The binder covered a mixed surface on the large polyvalent protein associated domain-containing protein: strands bearing aromatic, aliphatic and charged side chains, a loop with both hydrophobic and acidic residues, and an acidic spot on a helix.

Target sequence: MITNADLTIFNKRRIEKATGRPVYFRTWIKGVSFYTDQKVRVTEDAGVISKDIYKVRIPEDADTEGKPYVDAEKYKSMTDEEAAGCWTIDNDDLFGKGLLPEFEKEADFLRRQYTGKVVSFSDNQRGGLPHFRIGGV

Starting antibody Fv: VH: QVQLQQSGPRLVRPSQTLSLTCAISGDSITYGLYLWSWIRQSPSRGLEWLGRTYKRSTWKNDYAVSVKSRITVNPDTSRNQFTLQLNSVTPEDTALYYCARERRNSGNLDIWGQGTLVTVSS VL: QSALTQPASVSGSPGQSITISCTGTSSNIGKGMGVSWYQQHPDKAPKVLLYEVIFRASGVSSRFSGSKSGNTASLTISGLQAEDQADYHCSSKTSDNLIVFGGGTKLTVL

The two are predicted to dock like this:
């Protein structure tokens, strides 16, 4: 697989009841294919809303800081101590192009160029090049 | 908006326990991405990270090897504060003590208290 | 003695660039990206300038930049100004997920 970027993923652990604040664990993934696909959607009469759609392919041998991938159901069942050594892909996780820092507010992160929420994903083990796929907006 | 306010005695006699308190405003001590640290500074040693407390499923502590046998850091969730206790102090423990908020992922200390100069002498 | 080695002092003239080094081991600086830099003016608490080697804290001038190679991290200040005269401290996460500091560097602006 030809790669063109690095990726940052924030896996949502929970929303803490006492504060209402989400808790995310970050993983840097080096060596991905990241590209933008733009779609046009007409809403409310003749209005046009254009949103960037991001598609990411992650090779299974990508550098993930030494963290193994676990499926989202397993990840959710883990303690924070266990999950800190792993990464996953699930809907509503956040992602962005490059090696990105932590954020204080989701909205500030999502204002950055080339960032989004995961809306679809798959684990593609078949074919010549095993990889994960992420679709997001 | 987040502030750390320190309090505690500034003079402690040798062999006694040094005890300092750090009160947190604008933030919750239980938030899962923050750790709550104590650091000290002296001319001979520079900055020295001492230890921390933080909430996971239970409260956890990590301490620097140099003070591990004498240090305790305790949270007080009802008052949104945490304390440092350092037992059996000597004049070598004279220093400017800081509390700080530590970021879980990056490990930086991004909010510091004002500092408390503690003198250990007879 | 400090876990990380910094020069005791560095100096420069206004407008110049200076670099402060911070050398550790493969179990701290060499292990990962957990390097931070702090600026401390007299009688003030340290203030974080950089974290995770390259990221600037909010409000920190782009004149401050960071890098690392092997077991040595570097803070570079370009376009040196009088207010940059301060003590500078590096820190690193360890393989045991603790924090260690350098001995500090006094920067004098001539």

Binder residues are marked HC (heavy chain) or LC (light chain), and unmarked residues belong to the target. Numbering runs sequentially along each chain and follows no antibody scheme. Every structure and binding outcome here was predicted by computation, and none was measured. Each trial made several swaps in the parent, the best design up to that point.

## Trial 1: HC T30S, HC L33F

Modelling of the CDR-H1 swaps HC T30S and HC L33F placed the variant below the parent, which was kept. HC T30 had only grazed E16, and serine made no lasting contact. HC L33 had rested on V23 and F25, whereas phenylalanine lay against E104 in a shifted pose. New contacts formed, but HC D27 lost its salt bridge to R21 and HC Y31 left E16 and P22, suggesting that the shift cost more than it returned.

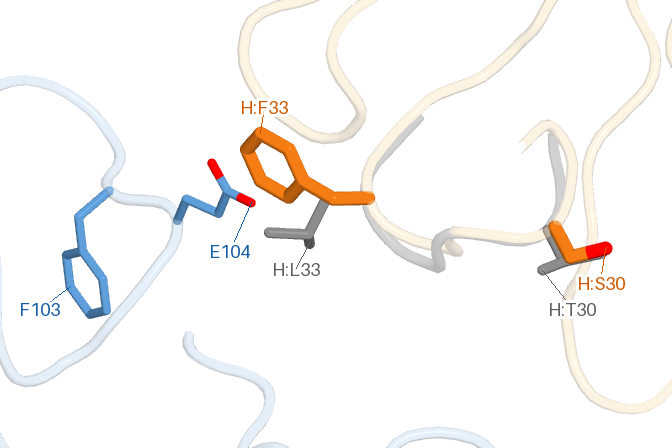
HC L33F and HC T30S with target F103 and E104, the old binder laid onto the new pose, with old side chains gray, new ones orange and target residues blue. Dashes in these pictures mark polar contacts in a single prediction; only those that persist from model to model count as bonds in the text.

## Trial 2: HC G32Y, HC L35G, HC N105F

With HC G32Y, HC L35G and HC N105F, the binder's predicted hold was stronger, and this variant became the parent. In CDR-H1, HC Y32 kept glycine's backbone hydrogen bond to E16 and added packing against V23, F25 and D80. In CDR-H3, HC F105 gave up a hydrogen bond to E102 but lay against both E102 and F25. HC position 35 had no steady contact either way. The rings probably helped by burying more surface, though neither was tested alone.

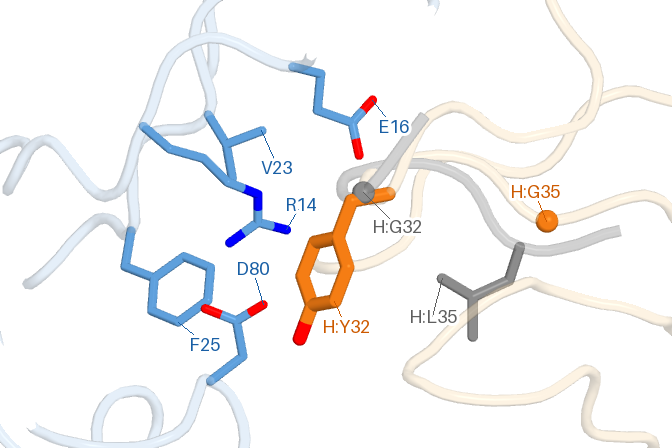
HC G32Y and HC L35G with target R14, E16, V23, F25 and D80.

## Trial 3: HC R56K, HC F105Q

The variant with HC R56K and HC F105Q was predicted to bind more avidly than the parent and replaced it. In CDR-H2, lysine lost arginine's salt bridge to E81. HC Q105 traded packing on F25 for hydrogen bonds to E102 and the backbone of Y24 and R26. An amide can both donate and accept hydrogen bonds, which suits exposed strand backbone and plausibly outweighed the losses.

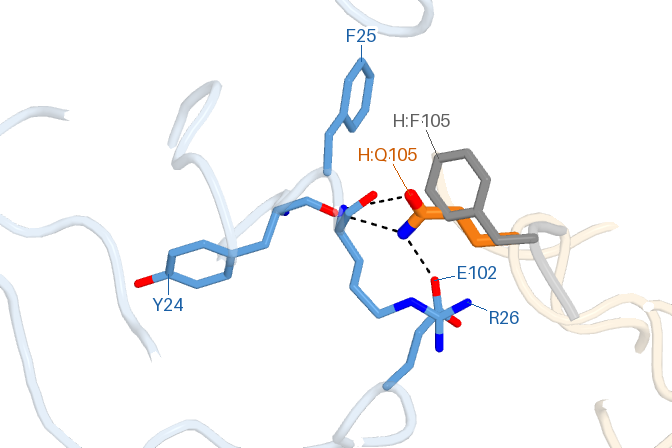
HC F105Q with target Y24, F25, R26 and E102.

## Trial 4: HC R101K, LC F55Y

Prediction put HC R101K with LC F55Y far below the parent, and both were dropped. HC R101 in CDR-H3 had formed a salt bridge with E104, which the shorter lysine scarcely reached. In CDR-L2, tyrosine kept phenylalanine's contacts with W28 and P101 but exchanged packing on L99 and L100 for a hydrogen bond to the L99 backbone. Both swaps looked conservative, yet each removed a contact that may have mattered.

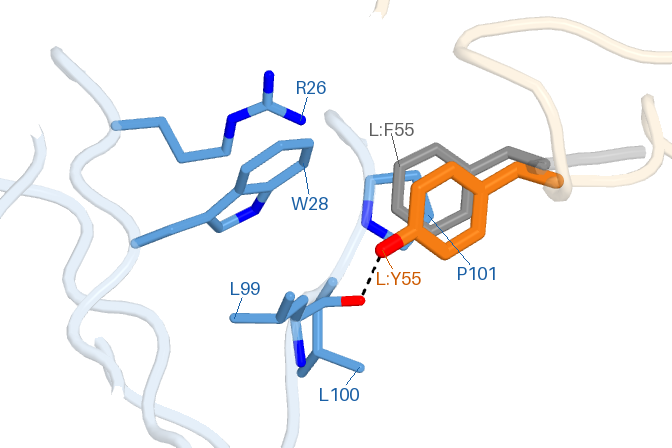
LC F55Y with target R26, W28, L99, L100 and P101.

## Trial 5: HC Y31S, HC L33G, HC Q105E

With HC Y31S, HC L33G and HC Q105E, the modelled hold was much weaker, and the parent stayed. No reliable pose emerged, so only the old contacts offered clues. HC Y31 had lain against E16 and R21, and HC L33 against V23, packing that small residues could hardly supply. Glutamate also lacked glutamine's hydrogen bond donor and would have brought negative charge near E102.

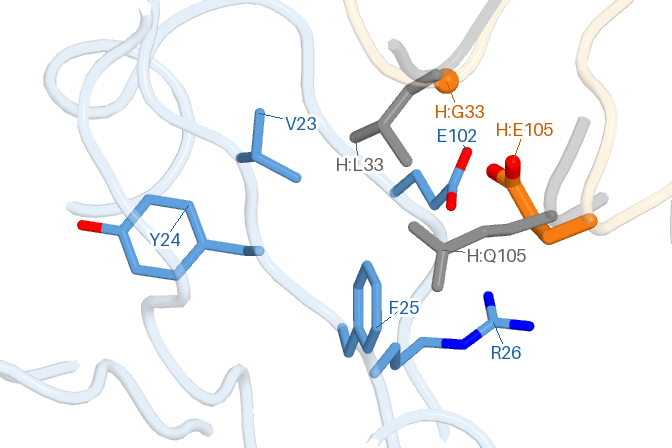
HC Q105E and HC L33G laid onto the parent's pose, with target V23, Y24, F25, R26 and E102.

## Trial 6: LC E52M, LC F55M

The variant with LC E52M and LC F55M was expected to bind far less avidly than the parent and was set aside. It could not be placed on the target with confidence. In the parent's CDR-L2, LC E52 had paired with R26 and touched W28, while LC F55 covered W28 and L99 to P101. Methionine offered neither a charge nor a flat ring, a likely reason for the drop.

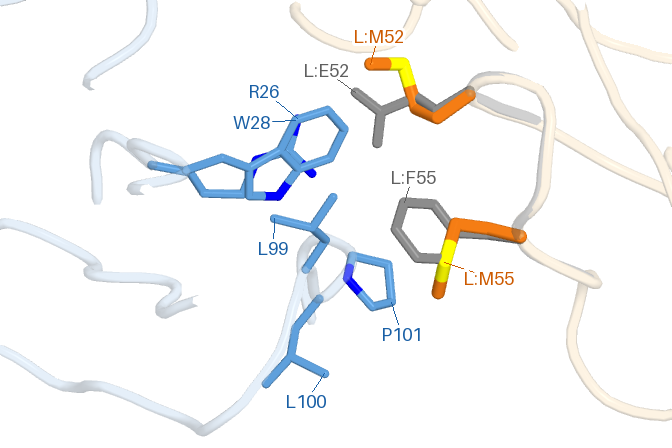
LC F55M and LC E52M laid onto the parent's pose, with target R26, W28, L99, L100 and P101.

## Trial 7: HC Y32K, HC K56F, HC Q105H

Modelling ranked HC Y32K, HC K56F and HC Q105H together far below the parent, which stood. HC K32 gained a salt bridge to E16 but left F25 and sat near the positive R14. HC F56 spread over F25, D80, E81 and A84. HC H105 lost all of glutamine's hydrogen bonds and only brushed E102. The added contacts apparently could not offset the lost bonds and the charge repulsion.

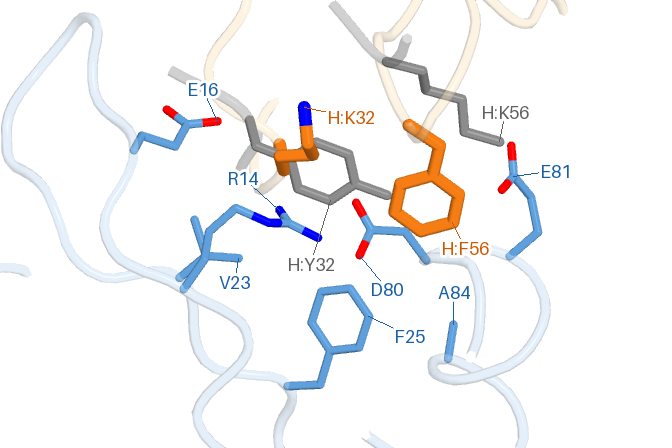
HC Y32K and HC K56F with target R14, E16, F25, D80, E81 and A84.

## Trial 8: HC Y31S, HC Y34S

With HC Y31S and HC Y34S in CDR-H1, the computed hold was weaker, and neither swap was kept. HC S31 made a hydrogen bond to E16 in place of tyrosine's packing on E16 and R21 and its bond to the P22 backbone. HC Y34 had hydrogen-bonded to R21 and E104, and serine engaged neither. HC Q105 also lost its bond to E102. The serines were probably too short to cover this patch.

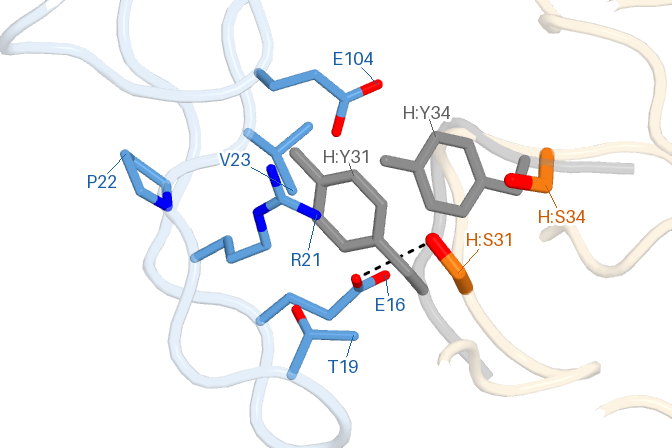
HC Y31S and HC Y34S with target E16, R21, P22 and E104.

## Trial 9: HC Y31F, HC R103F

The variant with HC Y31F and HC R103F was predicted to bind much less avidly, so the parent remained. HC F31 still lay against E16 and R21 but, lacking the hydroxyl, made no bond to P22. In CDR-H3, HC R103 had formed salt bridges with E102 and E104, whereas phenylalanine merely rested on E104. HC Y32 and HC L33 lost some contacts too. Keeping bulk while removing polar groups seemed a poor trade here.

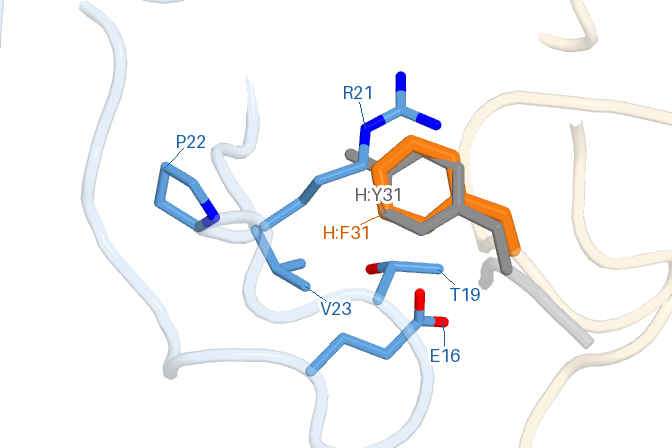
HC Y31F with target E16, T19, R21, P22 and V23.

## Trial 10: HC Y34D, HC G35L

Prediction placed HC Y34D with HC G35L above the parent, and both were carried forward. Aspartate replaced tyrosine's hydrogen bonds to R21 and E104 with a salt bridge to R21. That charge may have been especially useful because HC R101 and HC R103 now also lay near R21. HC L35, the starting residue restored, made no steady contact, though it could have shaped the loop. Nearby, HC Y31 gained packing on V23.

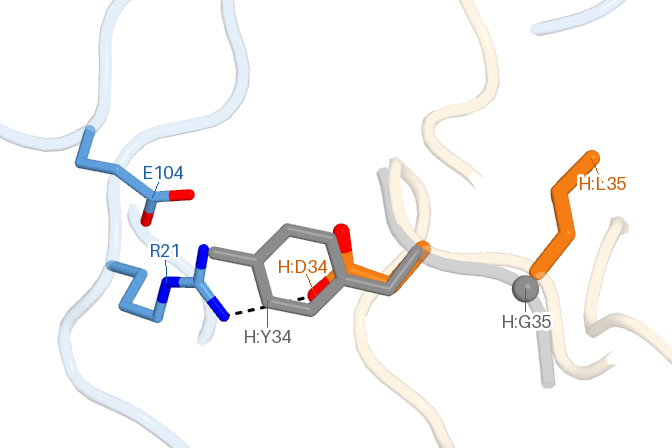
HC Y34D and HC G35L with target R21 and E104.

## Trial 11: HC R103E, LC F55I

With HC R103E and LC F55I, the predicted hold was far weaker, and the parent was retained. There was no trustworthy pose to inspect. Charge reversal would presumably have turned the salt bridges to E102 and E104 into repulsion, and branched isoleucine may have covered W28 and L99 to P101 less well than the ring had.

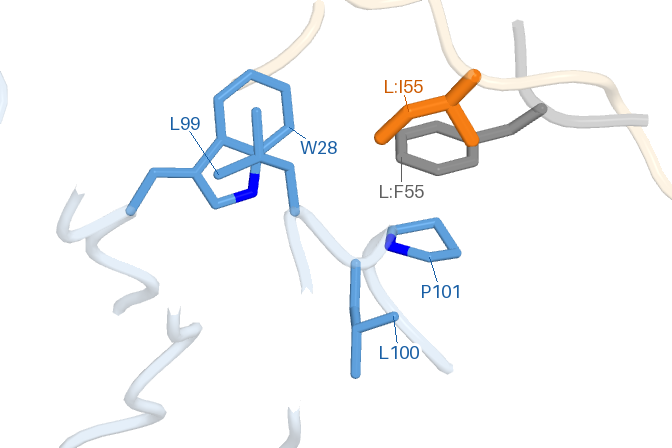
LC F55I with target W28, L99, L100 and P101.

## Trial 12: HC R103I, HC Q105D

The variant with HC R103I and HC Q105D was expected to bind far less avidly than the parent and was discarded. Neither new residue held a steady contact, so the HC R103 salt bridges and the HC Q105 bonds to Y24 and R26 were gone. The pose moved, and HC D27 and HC Y31 lost contacts as well, suggesting that CDR-H3 had helped keep CDR-H1 seated.

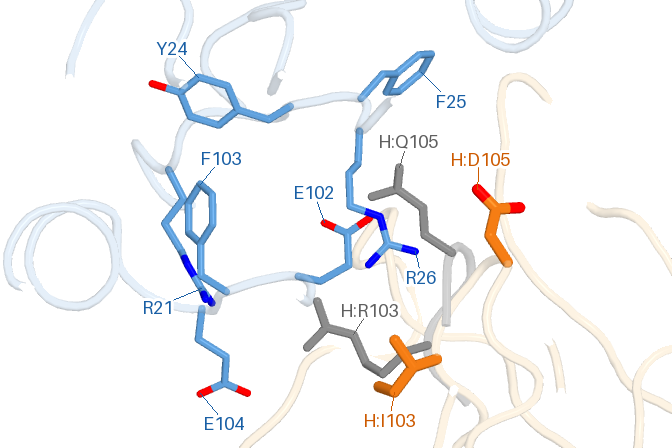
HC R103I and HC Q105D with target R21, Y24, R26, E102 and E104.

## Trial 13: HC Y32T, HC K56E

Modelling put HC Y32T with HC K56E about level with the parent, which stayed in place. Threonine kept the backbone bond to E16 and the packing on V23, and added hydrogen bonds to R14 and E16. It left F25 and D80, but HC L33 took up contact with F25. HC E56 set a like charge beside E81, where lysine had packed. Gains and losses may have cancelled, or HC position 56 may have mattered little.

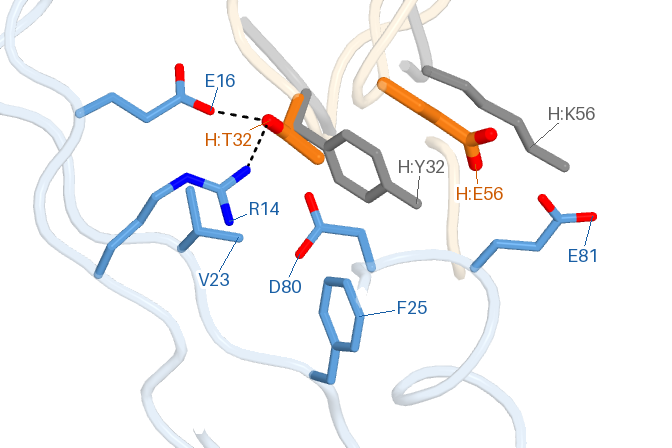
HC Y32T and HC K56E with target R14, E16, V23, F25, D80 and E81.

## Trial 14: HC Y32R, HC R101G, LC Y51F

With HC Y32R, HC R101G and LC Y51F, the computed hold was much weaker, and none was adopted. The pose was too uncertain to read. Arginine might have been repelled by R14 while giving up tyrosine's packing, and glycine could not form the salt bridge to E104. The framework residue LC Y51 had leaned on P101, a contact that said little about the value of its hydroxyl.

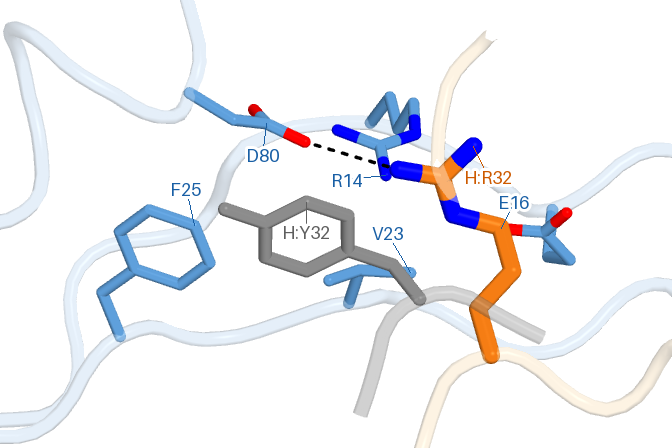
HC Y32R with target R14, E16, V23, F25 and D80.

## Trial 15: HC Y32S, LC M33I

The variant with HC Y32S and LC M33I was predicted to bind far less avidly, leaving the parent unchanged. Serine kept none of tyrosine's contacts with E16, V23, F25 and D80, and neighbouring HC Y31 slipped off R21, P22 and V23. In CDR-L1, isoleucine touched W28 as methionine had. The contacts therefore pointed to CDR-H1, where serine lacked even threonine's methyl group for meeting V23, although the LC swap could have contributed.

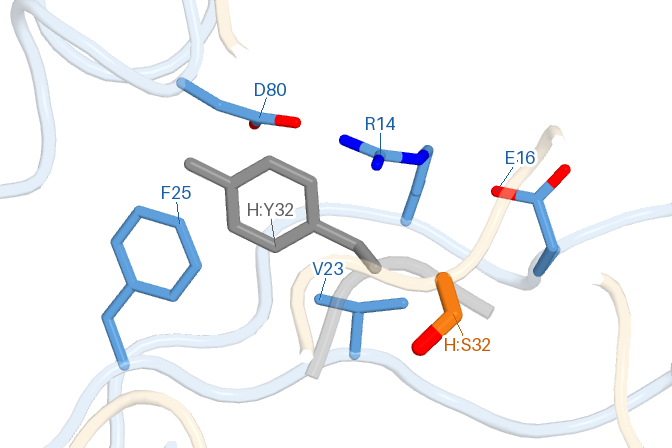
HC Y32S with target R14, E16, V23, F25 and D80.

## The resulting design

The best design overall came from trial 10. It differed from the start by HC G32Y, HC Y34D, HC R56K and HC N105Q, had a confidently modelled interface, and ranked far above the start in predicted binding.

Final sequence: VH: QVQLQQSGPRLVRPSQTLSLTCAISGDSITYYLDLWSWIRQSPSRGLEWLGRTYKKSTWKNDYAVSVKSRITVNPDTSRNQFTLQLNSVTPEDTALYYCARERRQSGNLDIWGQGTLVTVSS VL: QSALTQPASVSGSPGQSITISCTGTSSNIGKGMGVSWYQQHPDKAPKVLLYEVIFRASGVSSRFSGSKSGNTASLTISGLQAEDQADYHCSSKTSDNLIVFGGGTKLTVL

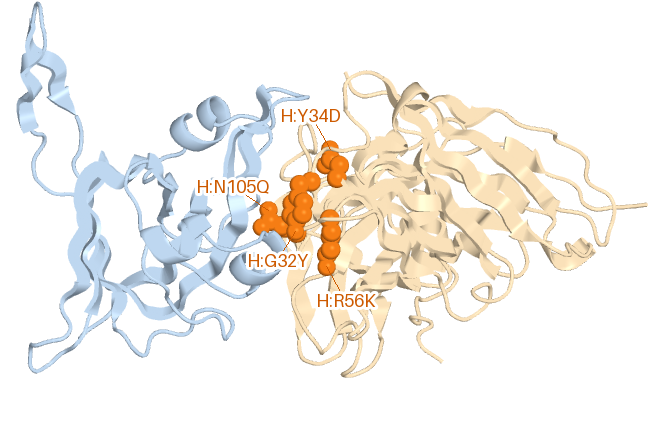
The whole final complex, with the target pale blue, the binder pale orange and side chains that differ from the start as orange spheres.

Because swaps always came in groups, the preferences of single positions were inferred. Along the target's strands, the predictions favored tyrosine at HC 31 for packing and a bond to the P22 backbone, acids at HC 27 and HC 34 facing R21, and glutamine at HC 105 for the backbone of Y24 and R26. At HC 32 they favored an uncharged side chain able to reach V23, either tyrosine or threonine. The acidic E102 and E104 were best met by arginines at HC 101 and HC 103. Around W28, the favored residues were phenylalanine at LC 55, which also covered L99 to P101, and glutamate at LC 52, paired with R26. HC 35 and HC 56 appeared more tolerant.

The predictions disfavored designs that put acids at HC 103 or HC 105, placed positive charge or serine at HC 32, or cut HC 31 down to a small side chain. They also argued for caution with close substitutes, such as lysine at HC 101 or tyrosine at LC 55.